# Reading a nanobody's interface with alkylmercury lyase

The target, alkylmercury lyase: MDIELLVVNDCPSQETAAALLRHVLDEAGLPGTPIRTVTVTSQRQAEGLGFTGSPTIRIDGRDPFAEPGRPAGLSCRLYPTASGLAGLPEPGPLRQALERAARTPHT

The starting nanobody: EVQLVESGGGLVQPGGSLTLSCAASGFTISNNDMAWYRQAPGKKRELVAYIFGSGYTFYMKSVKGRFTISRDNAKNSVYLQMNSLRAEDTAVYYCAARLGLDFKEYWGQGTLVTVSS

Computed backbone of the complex, before any changes:
Amino acid sequence: MDIELLVVNDCPSQETAAALLRHVLDEAGLPGTPIRTVTVTSQRQAEGLGFTGSPTIRIDGRDPFAEPGRPAGLSCRLYPTASGLAGLPEPGPLRQALERAARTPHT
Amino acid sequence: EVQLVESGGGLVQPGGSLTLSCAASGFTISNNDMAWYRQAPGKKRELVAYIFGSGYTFYMKSVKGRFTISRDNAKNSVYLQMNSLRAEDTAVYYCAARLGLDFKEYWGQGTLVTVSS
Repeated sequence: MDIELLVVNDCPSQETAAALLRHVLDEAGLPGTPIRTVTVTSQRQAEGLGFTGSPTIRIDGRDPFAEPGRPAGLSCRLYPTASGLAGLPEPGPLRQALERAARTPHT
Repeated sequence: EVQLVESGGGLVQPGGSLTLSCAASGFTISNNDMAWYRQAPGKKRELVAYIFGSGYTFYMKSVKGRFTISRDNAKNSVYLQMNSLRAEDTAVYYCAARLGLDFKEYWGQGTLVTVSS
């Protein structure tokens, strides 16, 4: 399982997003899963990656929160939650995405 | 003006407990994410506890089970209950809020916690 954290330079959420990922991985029984941080520095890079805002979490190369039609860019990522829009995904849906990926055999 | 004022720090023996308070003004804490950070001498500031606007909480590994973040929307305040304190918990503790569509962080001035025998 490959976990990537995609961020822009000086993303205020980078450290918190990494802590959230580590917390959810521990809860899912996946302690020690490495998290690779990728810094997205240009619009061209964002377009090449399909990066729609900071932070983005990829699990095995796929963003479990992707929404069709969102433009690539170096902006803040918005996540819908029970209390409105947030800068981080809620732990429940994130845990479910990690657990689904953990049940998929390696290819 | 957004302000966060921490209180409740002090000197405590190992194994002891403290409750930190953070009074918010200039915004309503309801539906906003709040957090506690700490910075020990010579170290980088690190996240201690986080509470989502929805009420979901998470903690750094070293404090999980010992520290509890909570909020009281009626008092516009966030708390950190610290139990089973250890020398490595000695730090300045900061309350933080993440506000607006860019989730900019606003910080208090901090309150010192010293855990010493």

Residues are numbered sequentially along each chain, not by an antibody scheme. Every structure and binding effect here is computed rather than measured.

The site on the target combines a helical face, running from Ser13 to Glu27, with a loop that leads from Cys76 toward Pro91. The binder's CDR2 brings aromatic rings to both: Tyr50 lies against target Thr16 and Leu88, Phe52 against target Leu20, Leu88 and Pro91, and Phe58 against target Ala19, Leu20 and His23. From CDR3, Phe103 rests on the target loop. Binder Tyr37, Tyr56 and Arg98 hydrogen-bond to target Thr16, Glu27 and Ser13, respectively. This design is our first running best.

## The target loop and the start of the helix

Is there any binding penalty from S54G + L101G? Yes, a penalty is predicted. Binder Ser54, in CDR2, hydrogen-bonds to target Glu90 and makes a backbone hydrogen bond with target Ser83, while Leu101 in CDR3 only grazes the loop. Glycine removes both side chains and may loosen both CDRs. The candidate cannot be placed reliably on the target, however, so this is an inference.

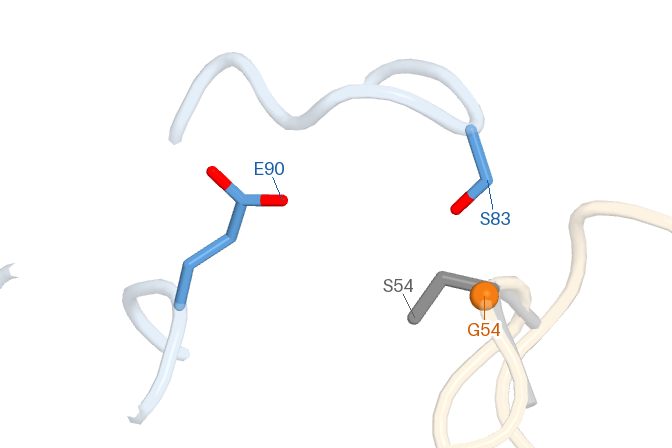
S54G beside target Ser83 and Glu90, with the old side chain in gray, the new residue in orange and target residues in blue. These views use one predicted model apiece and draw its polar contacts as dashes; the text follows the consensus of the predictions, so the two can differ.

If S54I + F103Y were adopted, would it be worth keeping? No, predicted binding declines sharply. Binder Phe103 sits against target Leu78, Leu85, Ala86 and Gly87, a nonpolar patch where an added hydroxyl might find no partner. Isoleucine at binder position 54 also lacks serine's hydrogen-bonding hydroxyl. Either could matter, and no dependable arrangement of the complex emerges to separate them.

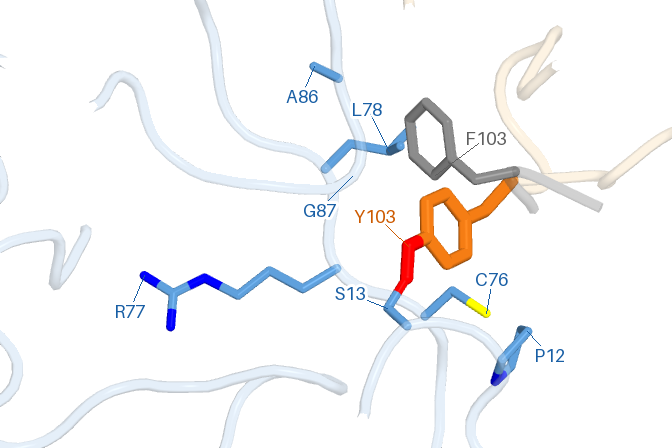
F103Y among target residues including Leu78, Ala86 and Gly87.

What does R98T + F103I do to affinity for the target? It is predicted to lower it greatly. In the binder's CDR3, threonine is probably too short to reproduce Arg98's hydrogen bond to target Ser13, and isoleucine offers the loop less surface than Phe103's ring. The new contacts are too uncertain to confirm either idea.

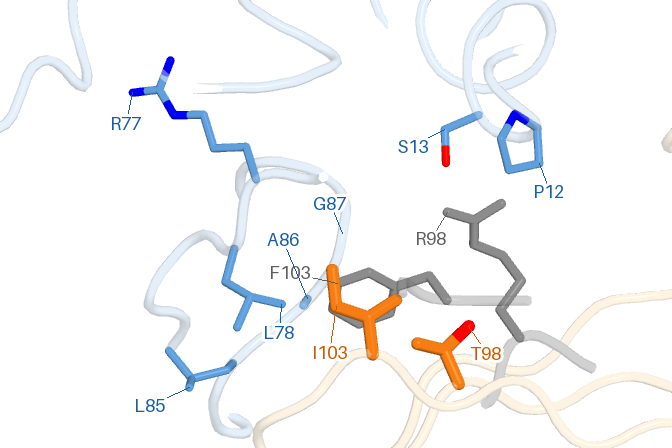
R98T + F103I near target Pro12, Ser13, Leu78 and Leu85.

Does N31D + R98Q carry a binding penalty? Yes, a large one is expected. Binder Asn31, in CDR1, only brushes target Ser83, and Arg98 supplies the bond to target Ser13. Together the changes add a negative charge and remove a positive one. With no trustworthy placement for this candidate, we cannot tell whether charge or reach matters more.

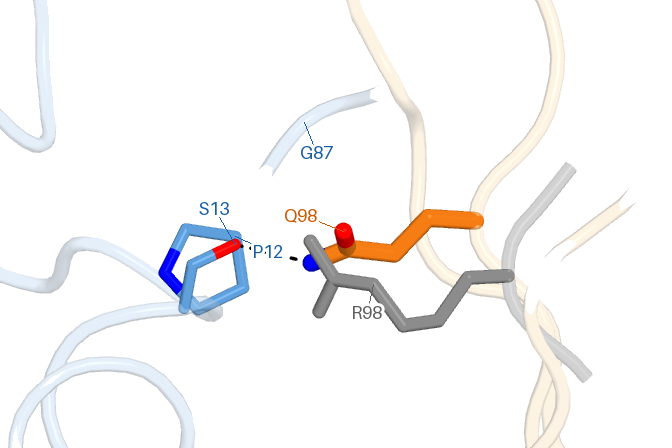
R98Q with target Pro12, Ser13 and Gly87.

Would T57A + E105Q be worth keeping for binding purposes? Yes, modelled binding improves, and this candidate becomes the running best. Binder position 57 stays in faint contact with target His23, while Gln105 in CDR3 settles against target Pro12, which Glu105 hardly reaches. A neutral amide may sit more comfortably than a charge beside that nonpolar ring, though neither change is tested alone.

Elsewhere, binder framework residue Leu47 gains contact and a backbone hydrogen bond with target Glu15. The bonds from binder Tyr37 to target Thr16 and from binder Ser54 to target Glu90 disappear, so a design can improve while giving up hydrogen bonds.

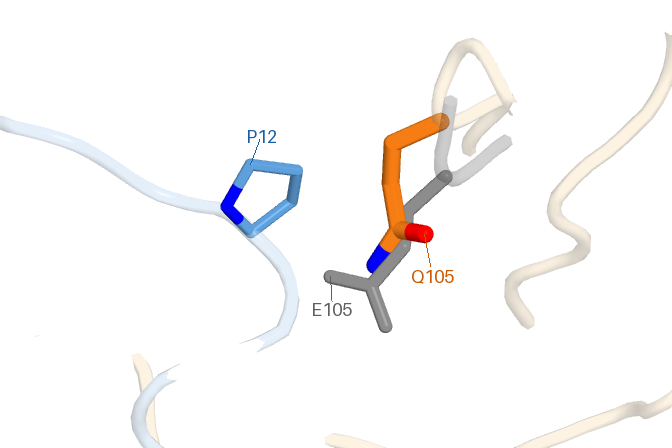
E105Q next to target Pro12.

## CDR2 and the neighbouring binder loops

What happens to affinity with F52S + R98L? Computed affinity falls steeply. Serine can hardly replace binder Phe52's cover over target Leu20, Leu88 and Pro91. Binder Arg98 now rests against target Pro12 as well as bonding to Ser13, and a leucine side chain cannot make that bond. Lost nonpolar cover is a plausible cause, but the candidate's position is unresolved.

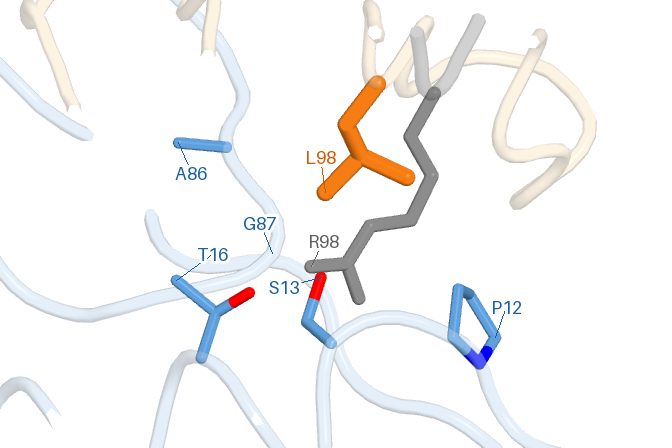
R98L near target Pro12, Ser13 and Thr16.

Is there a price in binding for D33N + S54R? Yes, the predicted price is heavy. In the running best, binder Asp33 in CDR1 only skims target Ala86, and binder Ser54 only skims target Ser83, so lost contacts explain little. A long, charged arginine might be hard to accommodate, but there is no reliable model to show it.

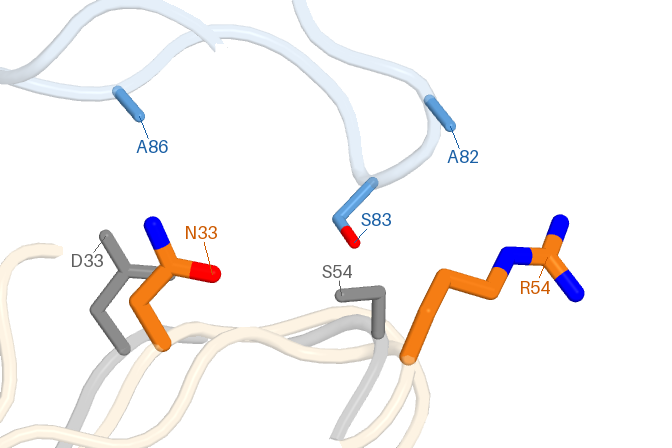
D33N + S54R beside target Ala82, Ser83 and Ala86.

If we adopted S54Y + L101A, would we keep it? Yes, binding is predicted to improve, and both changes join the running best. Binder Tyr54 spreads across target Thr81, Ala82, Ser83 and Glu90, where serine makes only a glancing contact. Binder Ala101 gives up leucine's light touch on target Leu78. The broad ring is a plausible source of the gain, although the pair is tested together.

The neighbours adjust too: binder Phe58 reaches target Leu88, binder Phe52 leaves target Leu20, and binder Tyr56 loses its bond to target Glu27.

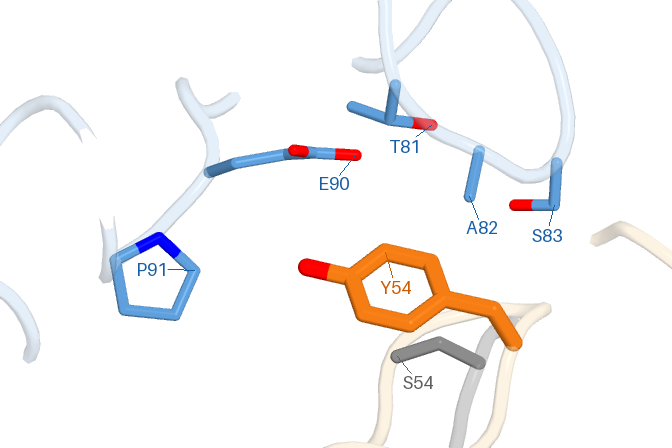
S54Y with target Thr81, Ala82, Ser83, Glu90 and Pro91.

How does D33H + A101W affect affinity? It lowers predicted affinity substantially. Binder His33 gains a hydrogen bond to target Ser83, and binder Tyr54 gains one to target Glu90, but the bulky Trp101 scarcely meets target Leu78. Meanwhile, binder Asn31, Tyr54 and Gln105 lose their close fit against target Ser83, Thr81 and Pro12, respectively. The new bonds apparently fail to repay the disturbed packing.

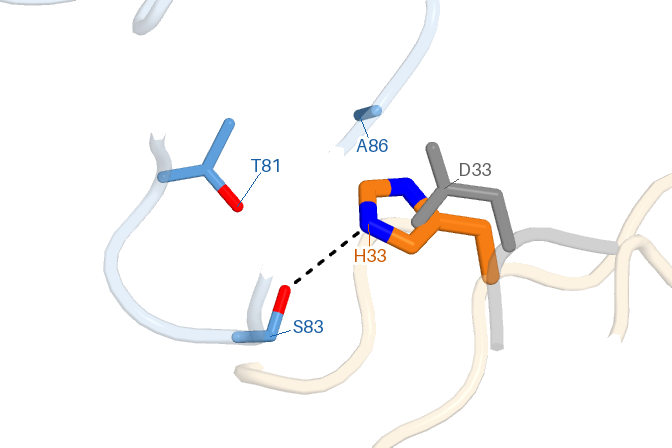
D33H near target Thr81, Ser83 and Ala86.

## Along the helical face

Any binding penalty from Y54R + F58H? Yes, a severe one is computed. Binder Phe58 covers target Ala19, Leu20, His23 and Leu88, a mostly nonpolar surface that probably suits the smaller, more polar histidine less well. Arginine also replaces binder Tyr54's ring at the target loop. Where either new side chain would settle remains uncertain.

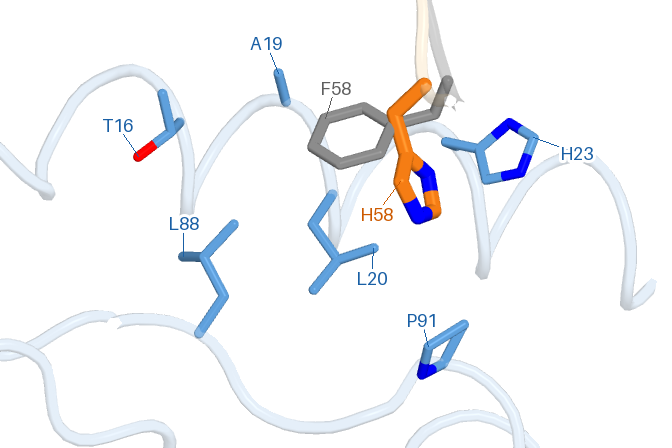
F58H, laid onto the earlier design's pose, with target Ala19, Leu20, His23 and Leu88.

Would Y50L + Y56F earn a place in the binder? No, expected binding drops a long way. Binder Tyr50 spans target Thr16 and Leu88, which leucine may be too short to do. Binder Tyr56 lies against target His23 and Pro91 and now hydrogen-bonds to that histidine, whereas phenylalanine keeps the ring without the hydroxyl. No convincing complex emerges to show which loss weighs more.

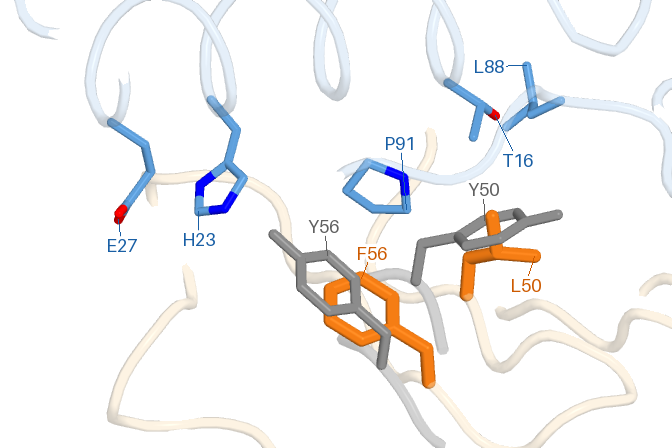
Y50L + Y56F among target Thr16, His23, Glu27, Leu88 and Pro91.

What does R98M + Q105R do to affinity? It raises modelled affinity, and the pair is carried forward in the running best. Binder Met98 has no lasting contact with the target, giving up arginine's hold on target Pro12 and Ser13. Binder Arg105, where glutamine simply rests against target Pro12, now hydrogen-bonds to that residue's backbone and to target Thr16.

In effect, the arginine moves within CDR3. This may explain why losing Arg98 is tolerated here, since the earlier candidates that remove it supply no replacement, though each also has a second change.

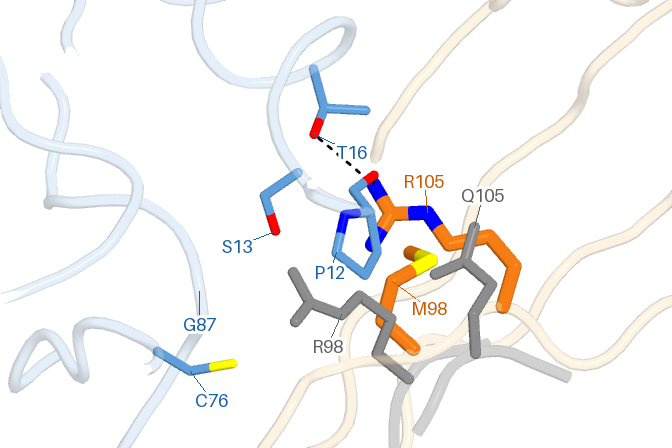
R98M + Q105R beside target Pro12, Ser13 and Thr16.

## Aromatic contacts across loop and helix

Does binding pay a penalty for Y50N + Y54L? Yes, a large one, by prediction. Asparagine offers less surface than binder Tyr50 to target Thr16 and Leu88. Leucine lacks the flat face that binder Tyr54 lays on the target loop, where it now also has a backbone hydrogen bond with Ser83. Reduced coverage is a reasonable guess, as the new contacts cannot be established.

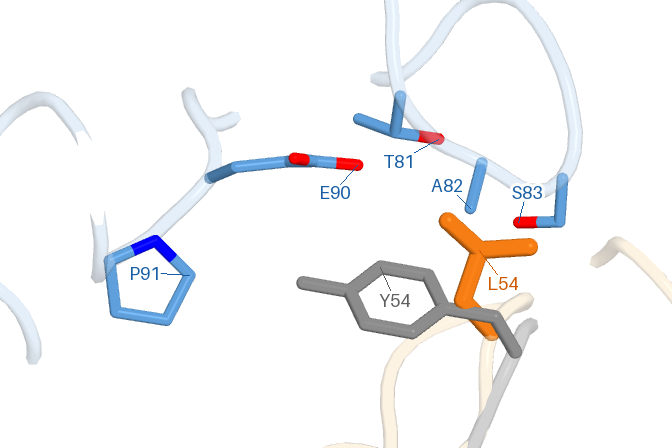
Y54L, laid onto the earlier design's pose, with target Thr81, Ala82, Ser83 and Glu90.

If Y54S + F103V were adopted, should it stay? No, computed binding is far weaker. Binder Ser54 keeps only a trace of tyrosine's contact, at target Ser83. Binder Val103 meets target Cys76 and Leu78 but gives up phenylalanine's contact with Leu85, Ala86 and Gly87, and binder Arg105 loses its bond to target Thr16. Binder Phe52 and Tyr56 regain target Leu20 and Glu27, respectively, which seems too little compensation.

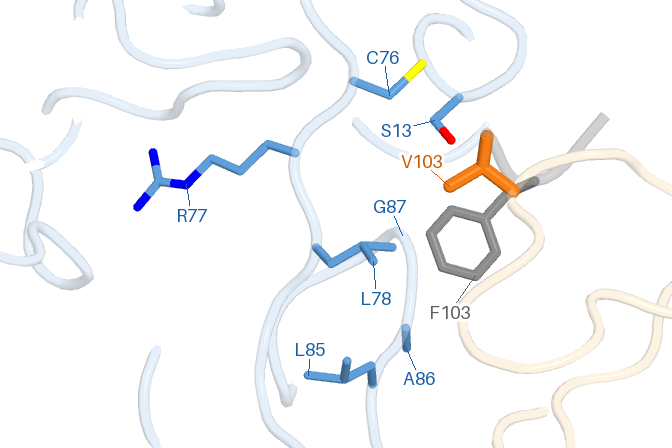
F103V with target Cys76, Leu78, Leu85, Ala86 and Gly87.

Where does Y54M + F103T take affinity? Far down, according to the prediction. Binder Met54 preserves the backbone hydrogen bond with target Ser83 but loses the ring's packing, and binder Thr103 retains only target Leu78. The contacts with target Leu20 and Glu27 return again. Since the bond to target Thr16 survives this time, thinner coverage of the loop looks like the shared weakness of these two candidates.

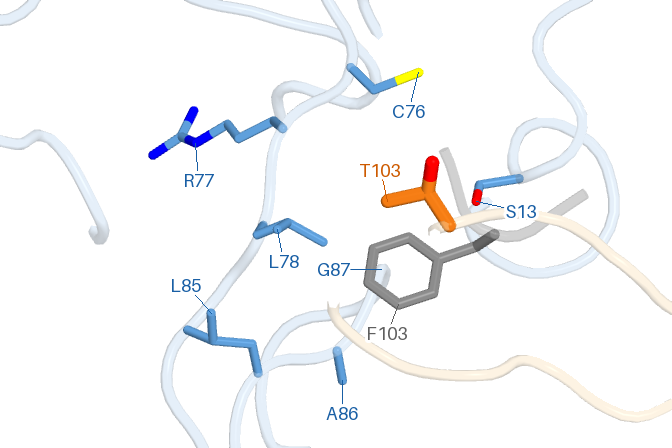
F103T with target Leu78, Leu85, Ala86 and Gly87.

Is any binding lost with Y54R + F58Y? Yes, the predicted loss is large. Tyrosine keeps binder Phe58's ring but brings a hydroxyl toward the mostly nonpolar surface of target Ala19, Leu20, His23 and Leu88. We cannot blame that hydroxyl alone, because binder Tyr54 is removed too and the bound geometry is unclear.

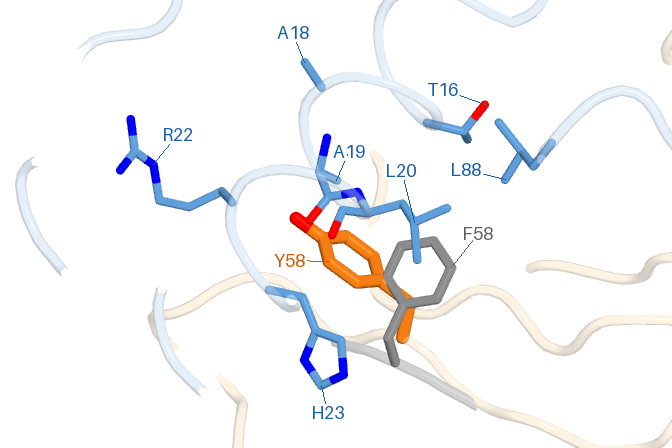
F58Y, laid onto the earlier design's pose, near target Ala19, Leu20, Arg22 and His23.

Would Y56T + F58Y be worth retaining? No, modelled binding declines greatly. Binder Tyr54 stays this time, but threonine probably cannot match binder Tyr56's reach to target His23 and Pro91. Another poor result with tyrosine at binder position 58 adds to the suspicion about its hydroxyl, although paired changes and an uncertain placement leave the matter open.

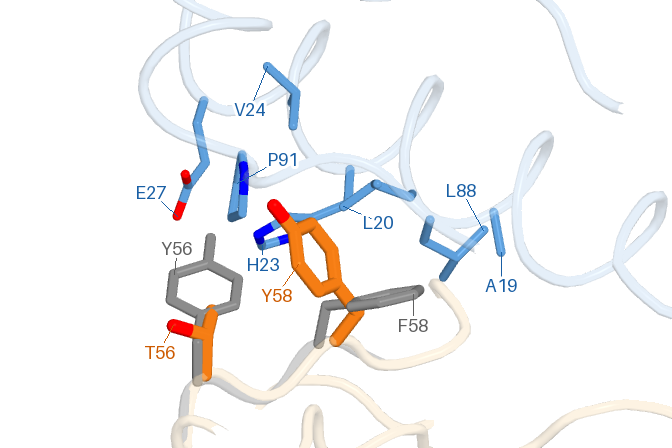
Y56T + F58Y, laid onto the earlier design's pose, with target Leu20, His23, Glu27 and Pro91.

## The whole interface

The best design overall carries S54Y + T57A + R98M + L101A + E105R, with position 105 passing through glutamine on the way. It is predicted to bind far better than the starting nanobody, and its interface is modelled with confidence.

Its sequence: EVQLVESGGGLVQPGGSLTLSCAASGFTISNNDMAWYRQAPGKKRELVAYIFGYGYAFYMKSVKGRFTISRDNAKNSVYLQMNSLRAEDTAVYYCAAMLGADFKRYWGQGTLVTVSS

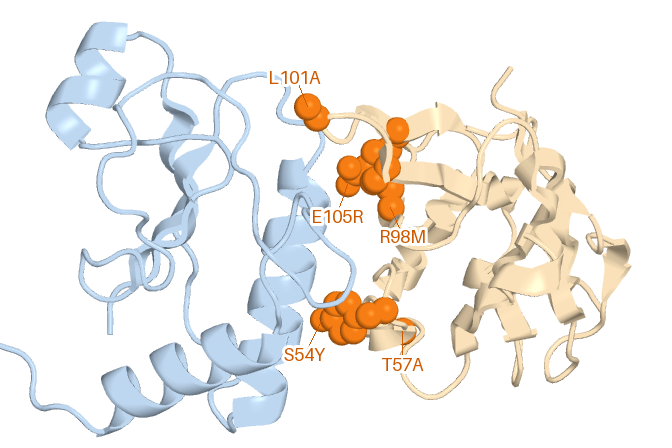
The final complex, with the target in pale blue, the binder in pale orange and side chains that differ from the start as orange spheres.

So what does this target want from a binder? The predictions favor broad aromatic coverage. On the loop, that means binder Tyr54 across target Thr81, Ala82, Ser83 and Glu90, and binder Phe103 across target Leu78, Leu85, Ala86 and Gly87. Over the helical face and target Leu88 and Pro91, they favor binder Tyr50, the plain nonpolar rings of Phe52 and Phe58, and Tyr56, which can hydrogen-bond to target His23.

Near the start of the helix, they favor a long hydrogen-bond donor from CDR3, best supplied here by Arg105, alongside Met98, reaching target Pro12 and Thr16. Binder Leu47 against target Glu15 and Thr16, and binder Asn31 against target Ser83, complete the interface, while alanine is tolerated at the peripheral binder positions 57 and 101.

The predictions disfavor candidates that shrink the aromatic side chains, add polarity at binder positions 58 or 103, put arginine at 54, or remove the CDR3 arginine without replacing it. Because every change comes in a pair, these are patterns rather than verdicts on single residues. Together they suggest keeping the rings well seated and being wary of new hydrogen bonds that come at the cost of packing.